# Fitting a minibinder to a carboxymuconolactone decarboxylase family protein

The binder covers a mostly helical surface on its target, a carboxymuconolactone decarboxylase family protein. A hydrophobic patch lies among charged side chains, beside a tyrosine-bearing stretch near the target's N-terminus.

Target sequence: MTQLRLPYYQLSASVIEPMRAALGALEKGPLDNIIIELVFLRVSQINGCAYCLDMHSKALRKADYPQGKLDQLAGWRVSHAYSDKERAALAWAESLTLIAATGAPDGDYEPLKAQFSDVEISELTFAIGLMNAFNRLAVGMRQ

Starting minibinder, 71 residues: DFSMFGDFFEFVDFMKPVIAALRKLKKEGGTEDDYEDLFEEAIEELKEMGLEKYISQARVDYKYFLKELNQ

Computed backbone of the complex, before any changes:
Amino acid sequence: MTQLRLPYYQLSASVIEPMRAALGALEKGPLDNIIIELVFLRVSQINGCAYCLDMHSKALRKADYPQGKLDQLAGWRVSHAYSDKERAALAWAESLTLIAATGAPDGDYEPLKAQFSDVEISELTFAIGLMNAFNRLAVGMRQ
Amino acid sequence: DFSMFGDFFEFVDFMKPVIAALRKLKKEGGTEDDYEDLFEEAIEELKEMGLEKYISQARVDYKYFLKELNQ
Repeated sequence: MTQLRLPYYQLSASVIEPMRAALGALEKGPLDNIIIELVFLRVSQINGCAYCLDMHSKALRKADYPQGKLDQLAGWRVSHAYSDKERAALAWAESLTLIAATGAPDGDYEPLKAQFSDVEISELTFAIGLMNAFNRLAVGMRQ
Repeated sequence: DFSMFGDFFEFVDFMKPVIAALRKLKKEGGTEDDYEDLFEEAIEELKEMGLEKYISQARVDYKYFLKELNQ
């Protein structure tokens, strides 16, 4: 039986509030919110966060993201459905999520320059970092 | 919905005043029955808000309030 280990959002409100504010800043920033949500979903798949998978898949469906692309997301590397922009973002998301193994090499970073501005790359990197933090909270606390 | 984290933060925002109200009730000499009545009203309100998927988490919030009483 799975039960929430700690109500971390209540116990540590002063910590989660700045994290929430950072999400708000990303939402209002120049990086396309569809790209952010797509990356959020992929990071959540890699980290096995069931709670987050439900949340971000619903967000993409609400935004009319194609169902076929949602269904294929884990296989994005070999799928014909994703744009070069989406591929660059997904590669970076995987690289940073698995950073202990990858080291975020130039081969994962440099393709971003063709698709995104410096500010957008910076915000994508924050988005990936924040999603990993929230995945760890949700999985770690059995949310 | 525009929020990146859906209704999770809506749930968090709802529970803050609920826990504060429970703490106030304790300070004013409330009983365990009083706490239970207030919390069950909160549960019904979560259902009305479409946040029933958070009820199990709300019960953990309440459990931690009760732990405070025994401190």

The binder meets this surface with its opening loop, helix 1 and helix 3. All structures here are predicted, and every binding outcome is computed from them rather than measured. Each round mutates the template, meaning the best binder so far.

## Round 1

What is the verdict on methionine 4 to phenylalanine with tyrosine 64 to threonine?

Result: Neutral in the prediction, so the template stays. The loop's new ring reaches further, adding target Leu23, Leu26, Asn33 and Glu37, while the smaller threonine loses target Leu6. Gain and loss may cancel.

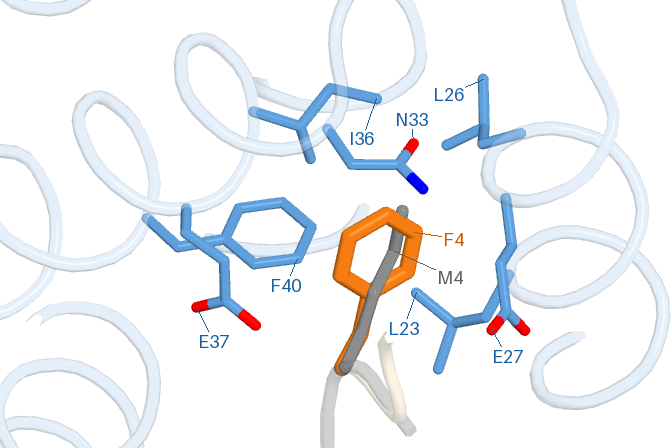
Methionine 4 (gray) to phenylalanine (orange), with target residues including Leu26, Ile36 and Phe40 (blue). Here and below, any dashes link polar atoms that lie close in one sampled model; some don't hold up in repeat predictions, and the text doesn't count them.

## Round 2

Is tyrosine 54 to histidine with glutamine 57 to methionine an upgrade?

Result: Yes, a predicted upgrade, and the new template. In helix 3, histidine keeps the hydrogen bond to target Tyr51. Methionine trades a hydrogen bond to target Gln143 for packing against that residue and Tyr9, suggesting that a nonpolar chain suits this spot.

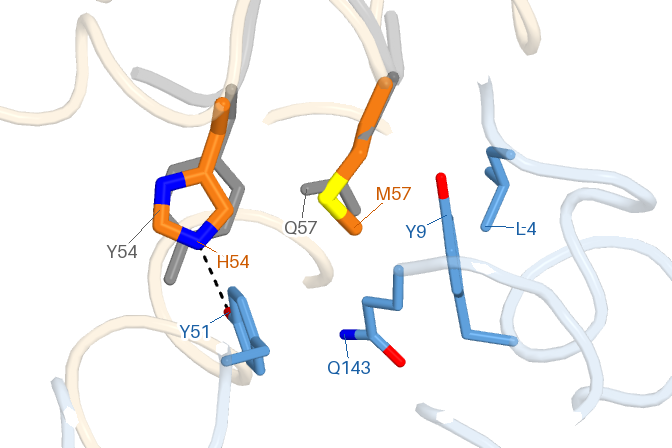
Glutamine 57 to methionine and tyrosine 54 to histidine, with target Leu4, Tyr9, Tyr51 and Gln143.

## Round 3

What would you expect from phenylalanine 2 to serine, phenylalanine 9 to glutamate and isoleucine 19 to tryptophan?

Result: Much weaker predicted binding. The binder cannot be placed reliably, so its new contacts are unknown. One plausible cause is putting a charge where its Phe9 lay against hydrophobic target Ile16 and Phe134.

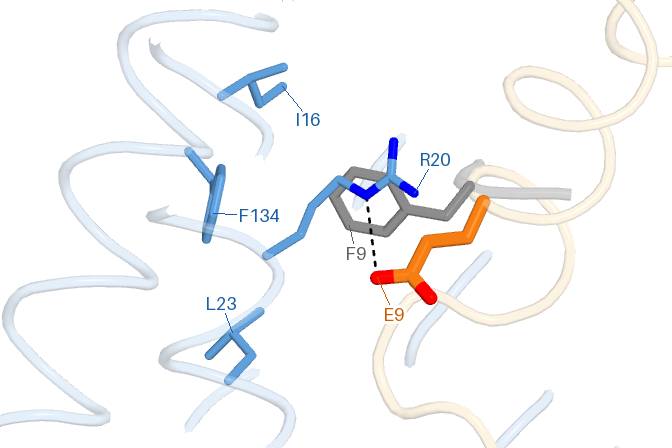
Phenylalanine 9 to glutamate, with target Ile16, Arg20 and Phe134.

## Round 4

Could phenylalanine 9 to tyrosine with lysine 63 to glutamine boost binding?

Result: No, predicted binding falls. Tyrosine keeps the old packing and hydrogen-bonds to the backbone of target Ile16, while position 63 loses only a marginal contact. Burying the hydroxyl may cost more than that bond repays.

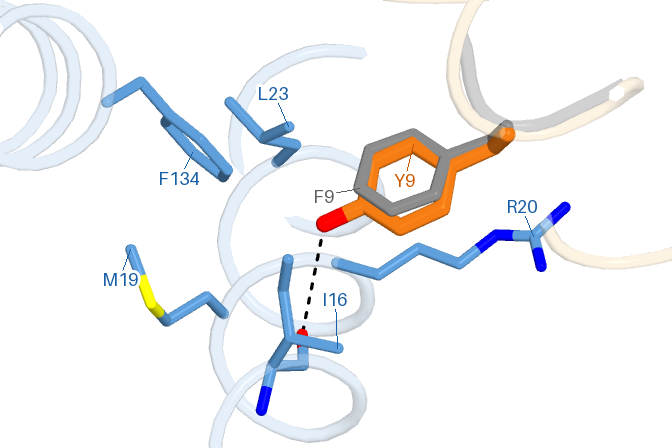
Phenylalanine 9 to tyrosine, with target Ile16, Arg20 and Phe134.

## Round 5

What is the verdict on phenylalanine 2 to asparagine with phenylalanine 9 to tryptophan?

Result: Beneficial in the prediction, and both join the template. The larger ring in helix 1 adds target Leu23 to Ile16, Arg20 and Phe134. This may outweigh the loop packing that asparagine gives up at target Asn33 and Glu37.

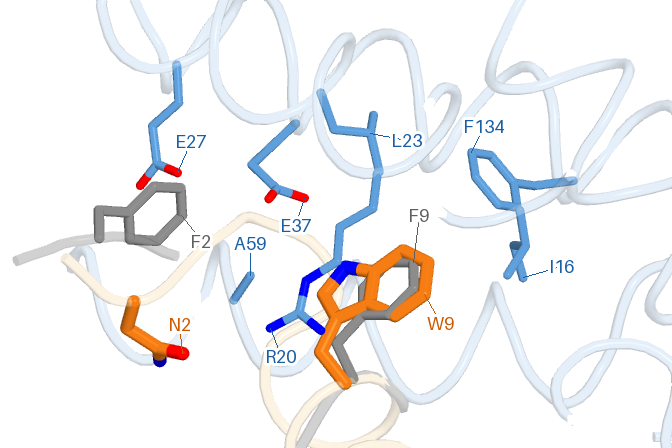
Phenylalanine 9 to tryptophan and phenylalanine 2 to asparagine, with target Leu23, Glu27 and Phe134.

## Round 6

Do methionine 4 to phenylalanine, aspartate 7 to proline and tyrosine 64 to glutamine upgrade the template?

Result: Yes, a predicted upgrade, and all are carried forward. Phenylalanine adds target Leu26 and Glu37. Proline exchanges a salt bridge with target Lys58 for contact with Met55, and may steady the start of helix 1. Glutamine loses target Leu6. Since the same phenylalanine appears in the neutral round 1, its companions may matter.

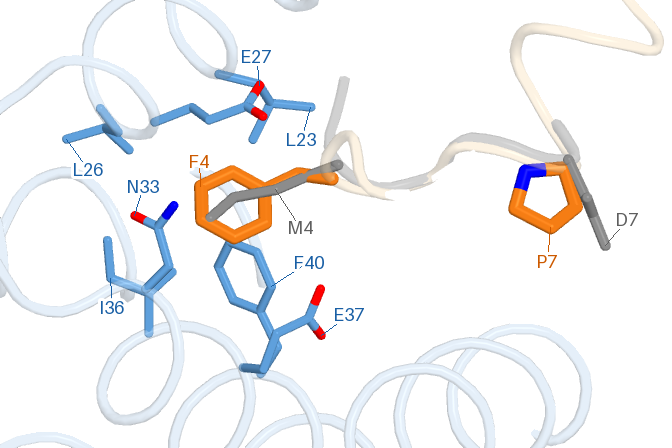
Methionine 4 to phenylalanine and aspartate 7 to proline, with target Leu26, Glu37 and Phe40.

## Round 7

What should phenylalanine 5 to methionine with isoleucine 19 to methionine do to binding?

Result: Little is predicted to change, and the template stays. Binder Met5 loses target Phe40 and His56 but still reaches Leu23, Met55, Met131 and Phe134, apparently an adequate hydrophobic substitute. Position 19 remains peripheral.

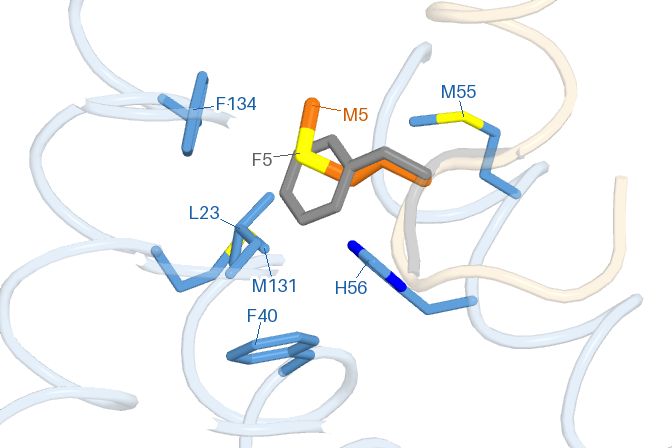
Phenylalanine 5 to methionine, with target Leu23, Met55, Met131 and Phe134.

## Round 8

Could phenylalanine 4 to tryptophan, phenylalanine 5 to leucine and phenylalanine 8 to tyrosine raise affinity?

Result: No, predicted affinity drops sharply. Hydrogen bonds form to target Glu37 and Tyr8, but the shorter leucine loses target Leu23 and Phe40. Polar gains may not compensate for a poorer hydrophobic fit.

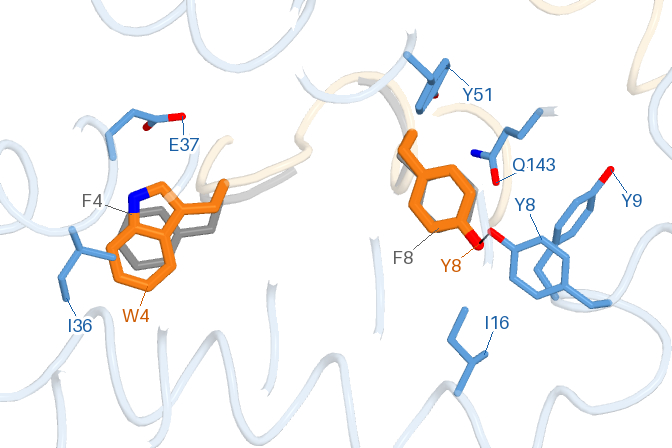
Phenylalanine 4 to tryptophan and phenylalanine 8 to tyrosine, with target Tyr8, Glu37 and Tyr51.

## Round 9

What is the verdict on phenylalanine 5 to serine with lysine 53 to phenylalanine?

Result: Detrimental in the prediction. Small, polar serine retains only target Met55, probably leaving the hydrophobic patch underfilled. Helix 3 also loses its salt bridge to target Asp54.

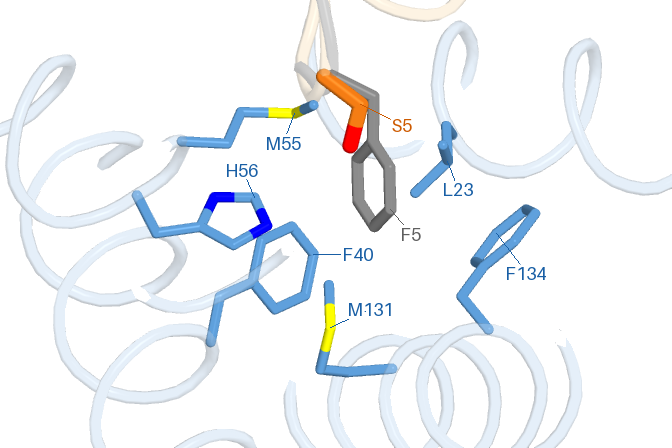
Phenylalanine 5 to serine, with target Phe40, Met55 and Phe134.

## Round 10

Is phenylalanine 8 to isoleucine with aspartate 61 to threonine an upgrade?

Result: No, a large predicted downgrade. Isoleucine keeps target Tyr51 but loses Tyr8, Tyr9 and Ile16, and threonine drops the hydrogen bond to target Tyr9. Both helices thus lose contacts with the same tyrosine, a possible reason for the fall.

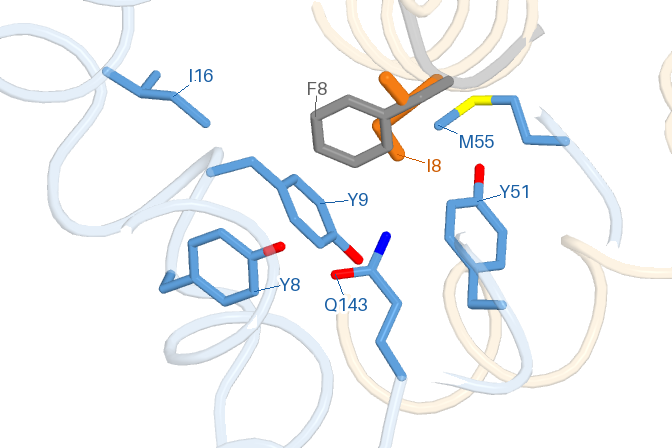
Phenylalanine 8 to isoleucine, with target Tyr8, Tyr9, Ile16 and Tyr51.

## Round 11

How would you expect aspartate 1 to leucine with phenylalanine 4 to isoleucine to affect binding?

Result: They are predicted to weaken it. Isoleucine loses target Leu26, Asn33 and Glu37. Leucine picks up contacts, including the latter two, but a presumably mobile chain end may replace a seated ring poorly.

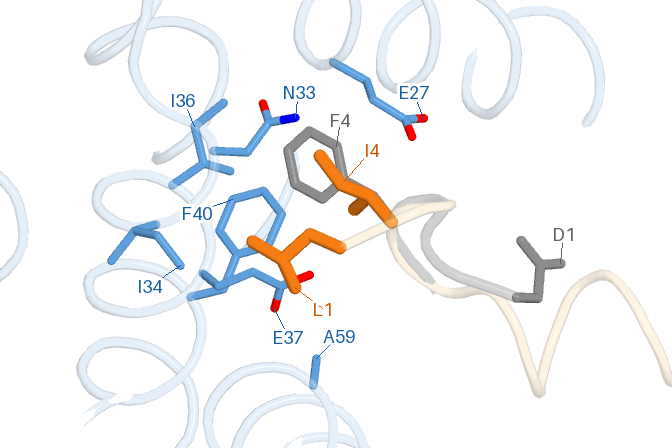
Phenylalanine 4 to isoleucine and aspartate 1 to leucine, with target Asn33, Glu37 and Phe40.

## Round 12

Could methionine 15 to tryptophan, isoleucine 19 to methionine and lysine 53 to asparagine boost binding?

Result: No, modelled binding declines. The helix 1 replacements reach only target Gln10. Meanwhile, asparagine forfeits the salt bridge to target Asp54, and helix 3 loses packing against target Pro7 and Tyr9.

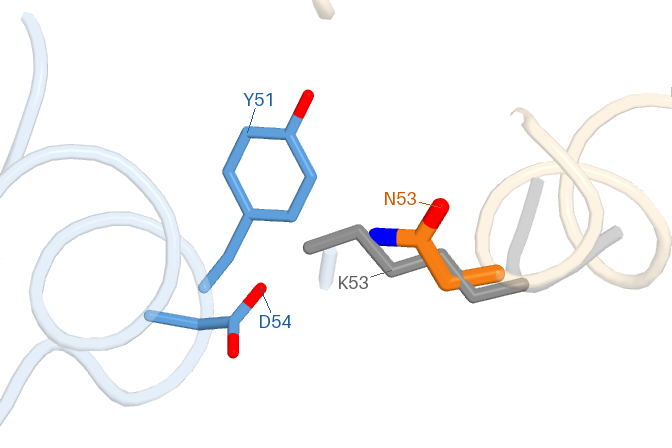
Lysine 53 to asparagine, with target Tyr51 and Asp54.

## Round 13

What is the verdict on aspartate 13 to arginine with lysine 53 to methionine?

Result: Strongly detrimental in the prediction. Salt bridges to target Arg20 and Asp54 both disappear. The new arginine in helix 1 also places positive charge beside target Arg20, probably turning attraction into repulsion.

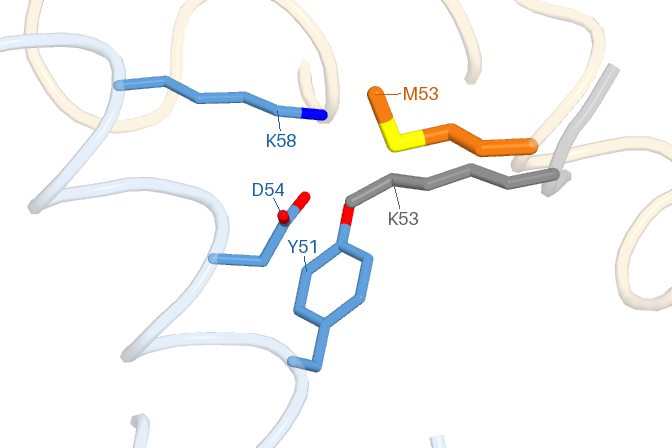
Lysine 53 to methionine, with target Tyr51, Asp54 and Lys58.

## Round 14

Do phenylalanine 8 to threonine, phenylalanine 11 to leucine and glutamine 64 to glutamate upgrade the template?

Result: No, a steep predicted downgrade. No trustworthy arrangement of the complex emerges. Both removed rings rest against target Tyr9 in the template, so lost aromatic packing is a reasonable guess.

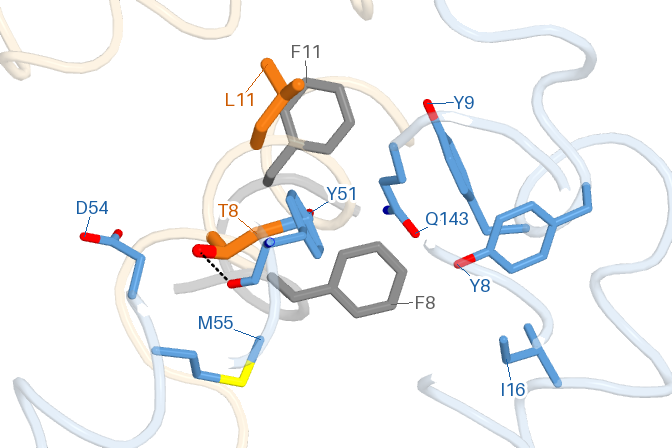
Phenylalanine 8 to threonine and phenylalanine 11 to leucine, with target Tyr8, Tyr9 and Tyr51.

## Round 15

What would you expect from tryptophan 9 to phenylalanine with methionine 57 to glutamine?

Result: Weaker predicted binding. Both restore starting residues. Phenylalanine touches the same neighbours with a smaller ring, while glutamine regains its hydrogen bond to target Gln143 but loses Tyr9. Either reversal could be responsible.

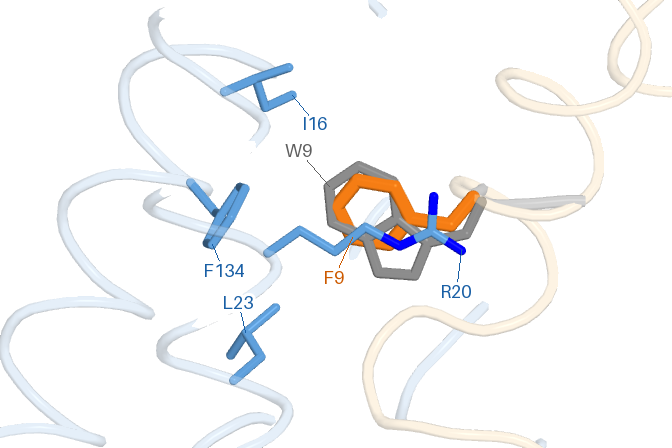
Tryptophan 9 to phenylalanine, with target Ile16, Arg20, Leu23 and Phe134.

## Round 16

Could phenylalanine 4 to proline, aspartate 13 to alanine and lysine 63 to methionine raise affinity?

Result: No, computed affinity falls steeply. Proline leaves target Ile36 and Phe40 for the region around Met55 and His56, suggesting a displaced loop. Uncharged alanine cannot keep the salt bridge to target Arg20.

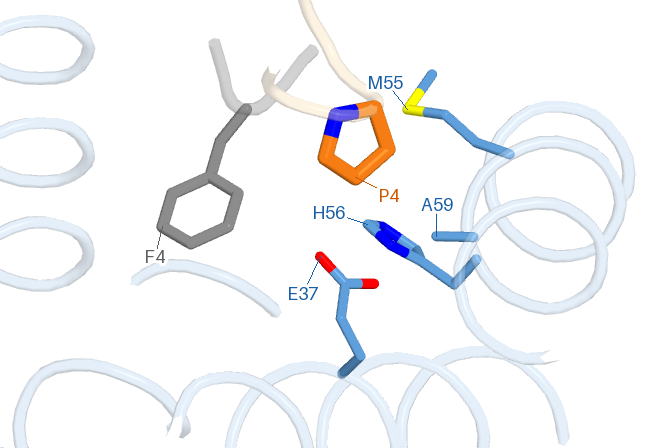
Phenylalanine 4 to proline, the old binder overlaid on the new pose, with target Glu37, Met55 and His56.

## Round 17

What is the verdict on phenylalanine 4 to valine with tryptophan 9 to valine?

Result: Strongly detrimental in the prediction. Binder Val4 keeps only target Glu37 and Phe40, and binder Val9 only target Arg20. Hydrophobicity without reach seems insufficient.

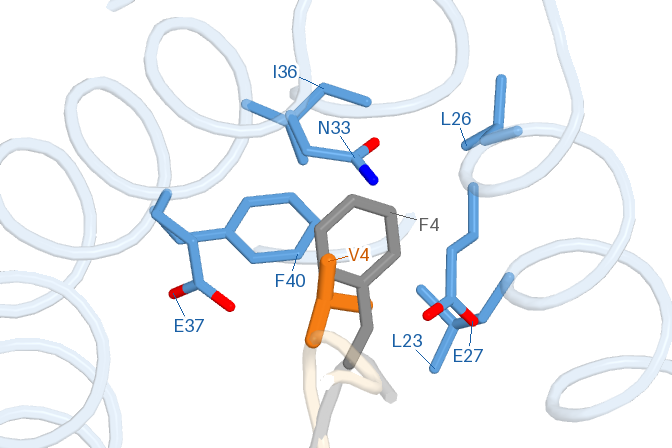
Phenylalanine 4 to valine, with target Leu26, Glu37 and Phe40.

## Round 18

Is phenylalanine 5 to tryptophan with phenylalanine 11 to tyrosine an upgrade?

Result: No, a predicted downgrade. Tryptophan hydrogen-bonds to target His56 but exchanges Leu23 and Phe40 for Tyr51 and Cys52, perhaps being too bulky for the original seat. The new tyrosine keeps contact with target Tyr9.

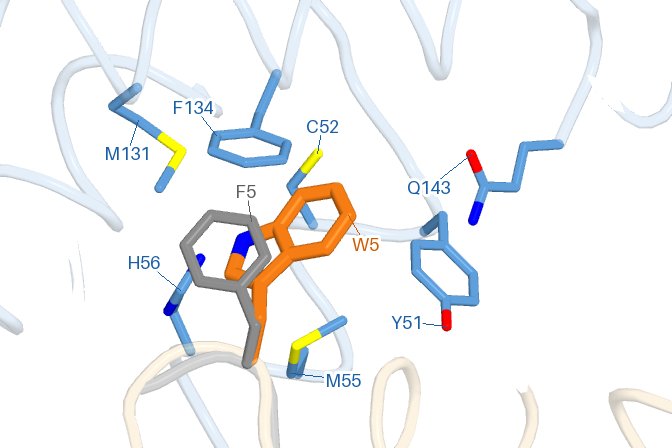
Phenylalanine 5 to tryptophan, with target Tyr51, Cys52 and His56.

## Round 19

Could asparagine 2 to tyrosine with phenylalanine 11 to methionine boost binding?

Result: No, predicted binding weakens. Tyrosine gains packing and a hydrogen bond at target Glu37, and methionine still meets target Tyr9. The contacts do not explain the decline.

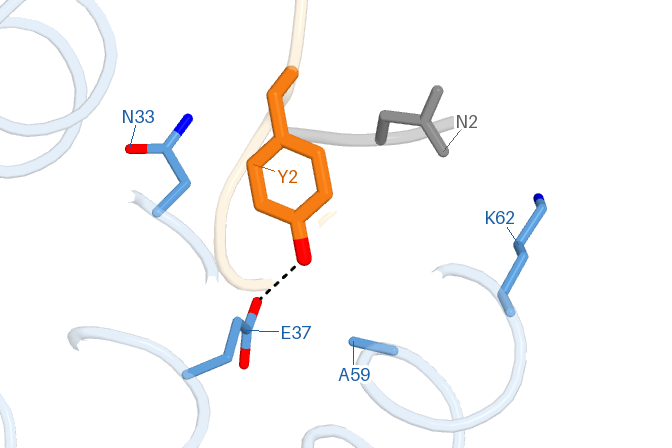
Asparagine 2 to tyrosine, with target Asn33 and Glu37.

## What this target wants

The best design comes from round 6, with a confidently modelled interface and far better predicted binding than the start. It carries Asn2, Phe4, Pro7, Trp9, His54, Met57 and Gln64.

Final sequence: DNSFFGPFWEFVDFMKPVIAALRKLKKEGGTEDDYEDLFEEAIEELKEMGLEKHISMARVDYKQFLKELNQ

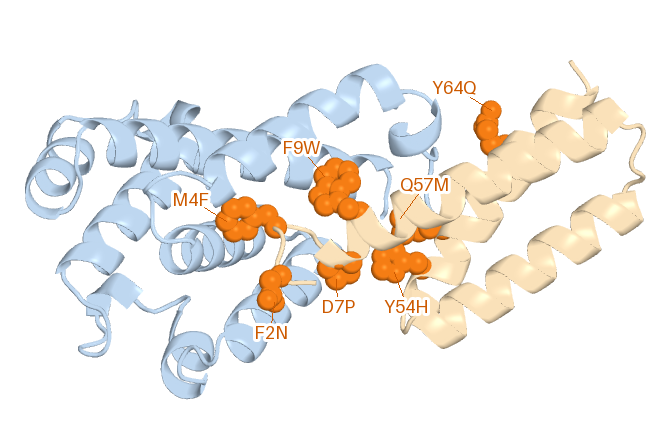
The final complex, with the target pale blue, the binder pale orange and mutated side chains as orange spheres.

Because mutations come in groups, preferences at single positions are inferences. The predictions favor large hydrophobic side chains in the binder's loop and helix 1: Phe4 against target Ile36 and Phe40, Phe5 (or methionine) against target Met55 and Phe134, Phe8 among the target's tyrosines, and Trp9 across target Ile16 and Leu23.

Around target Tyr9, they favor packing from binder Phe11 and Met57 and a hydrogen bond from binder Asp61. They also favor complementary charges, with binder Asp13 facing target Arg20 and binder Lys53 facing target Asp54.

The predictions argue against small or polar replacements at binder positions 4, 5, 8 and 9, tryptophan at 4 or 5, positive charge at 13, and giving up hydrophobic fit for an extra hydrogen bond.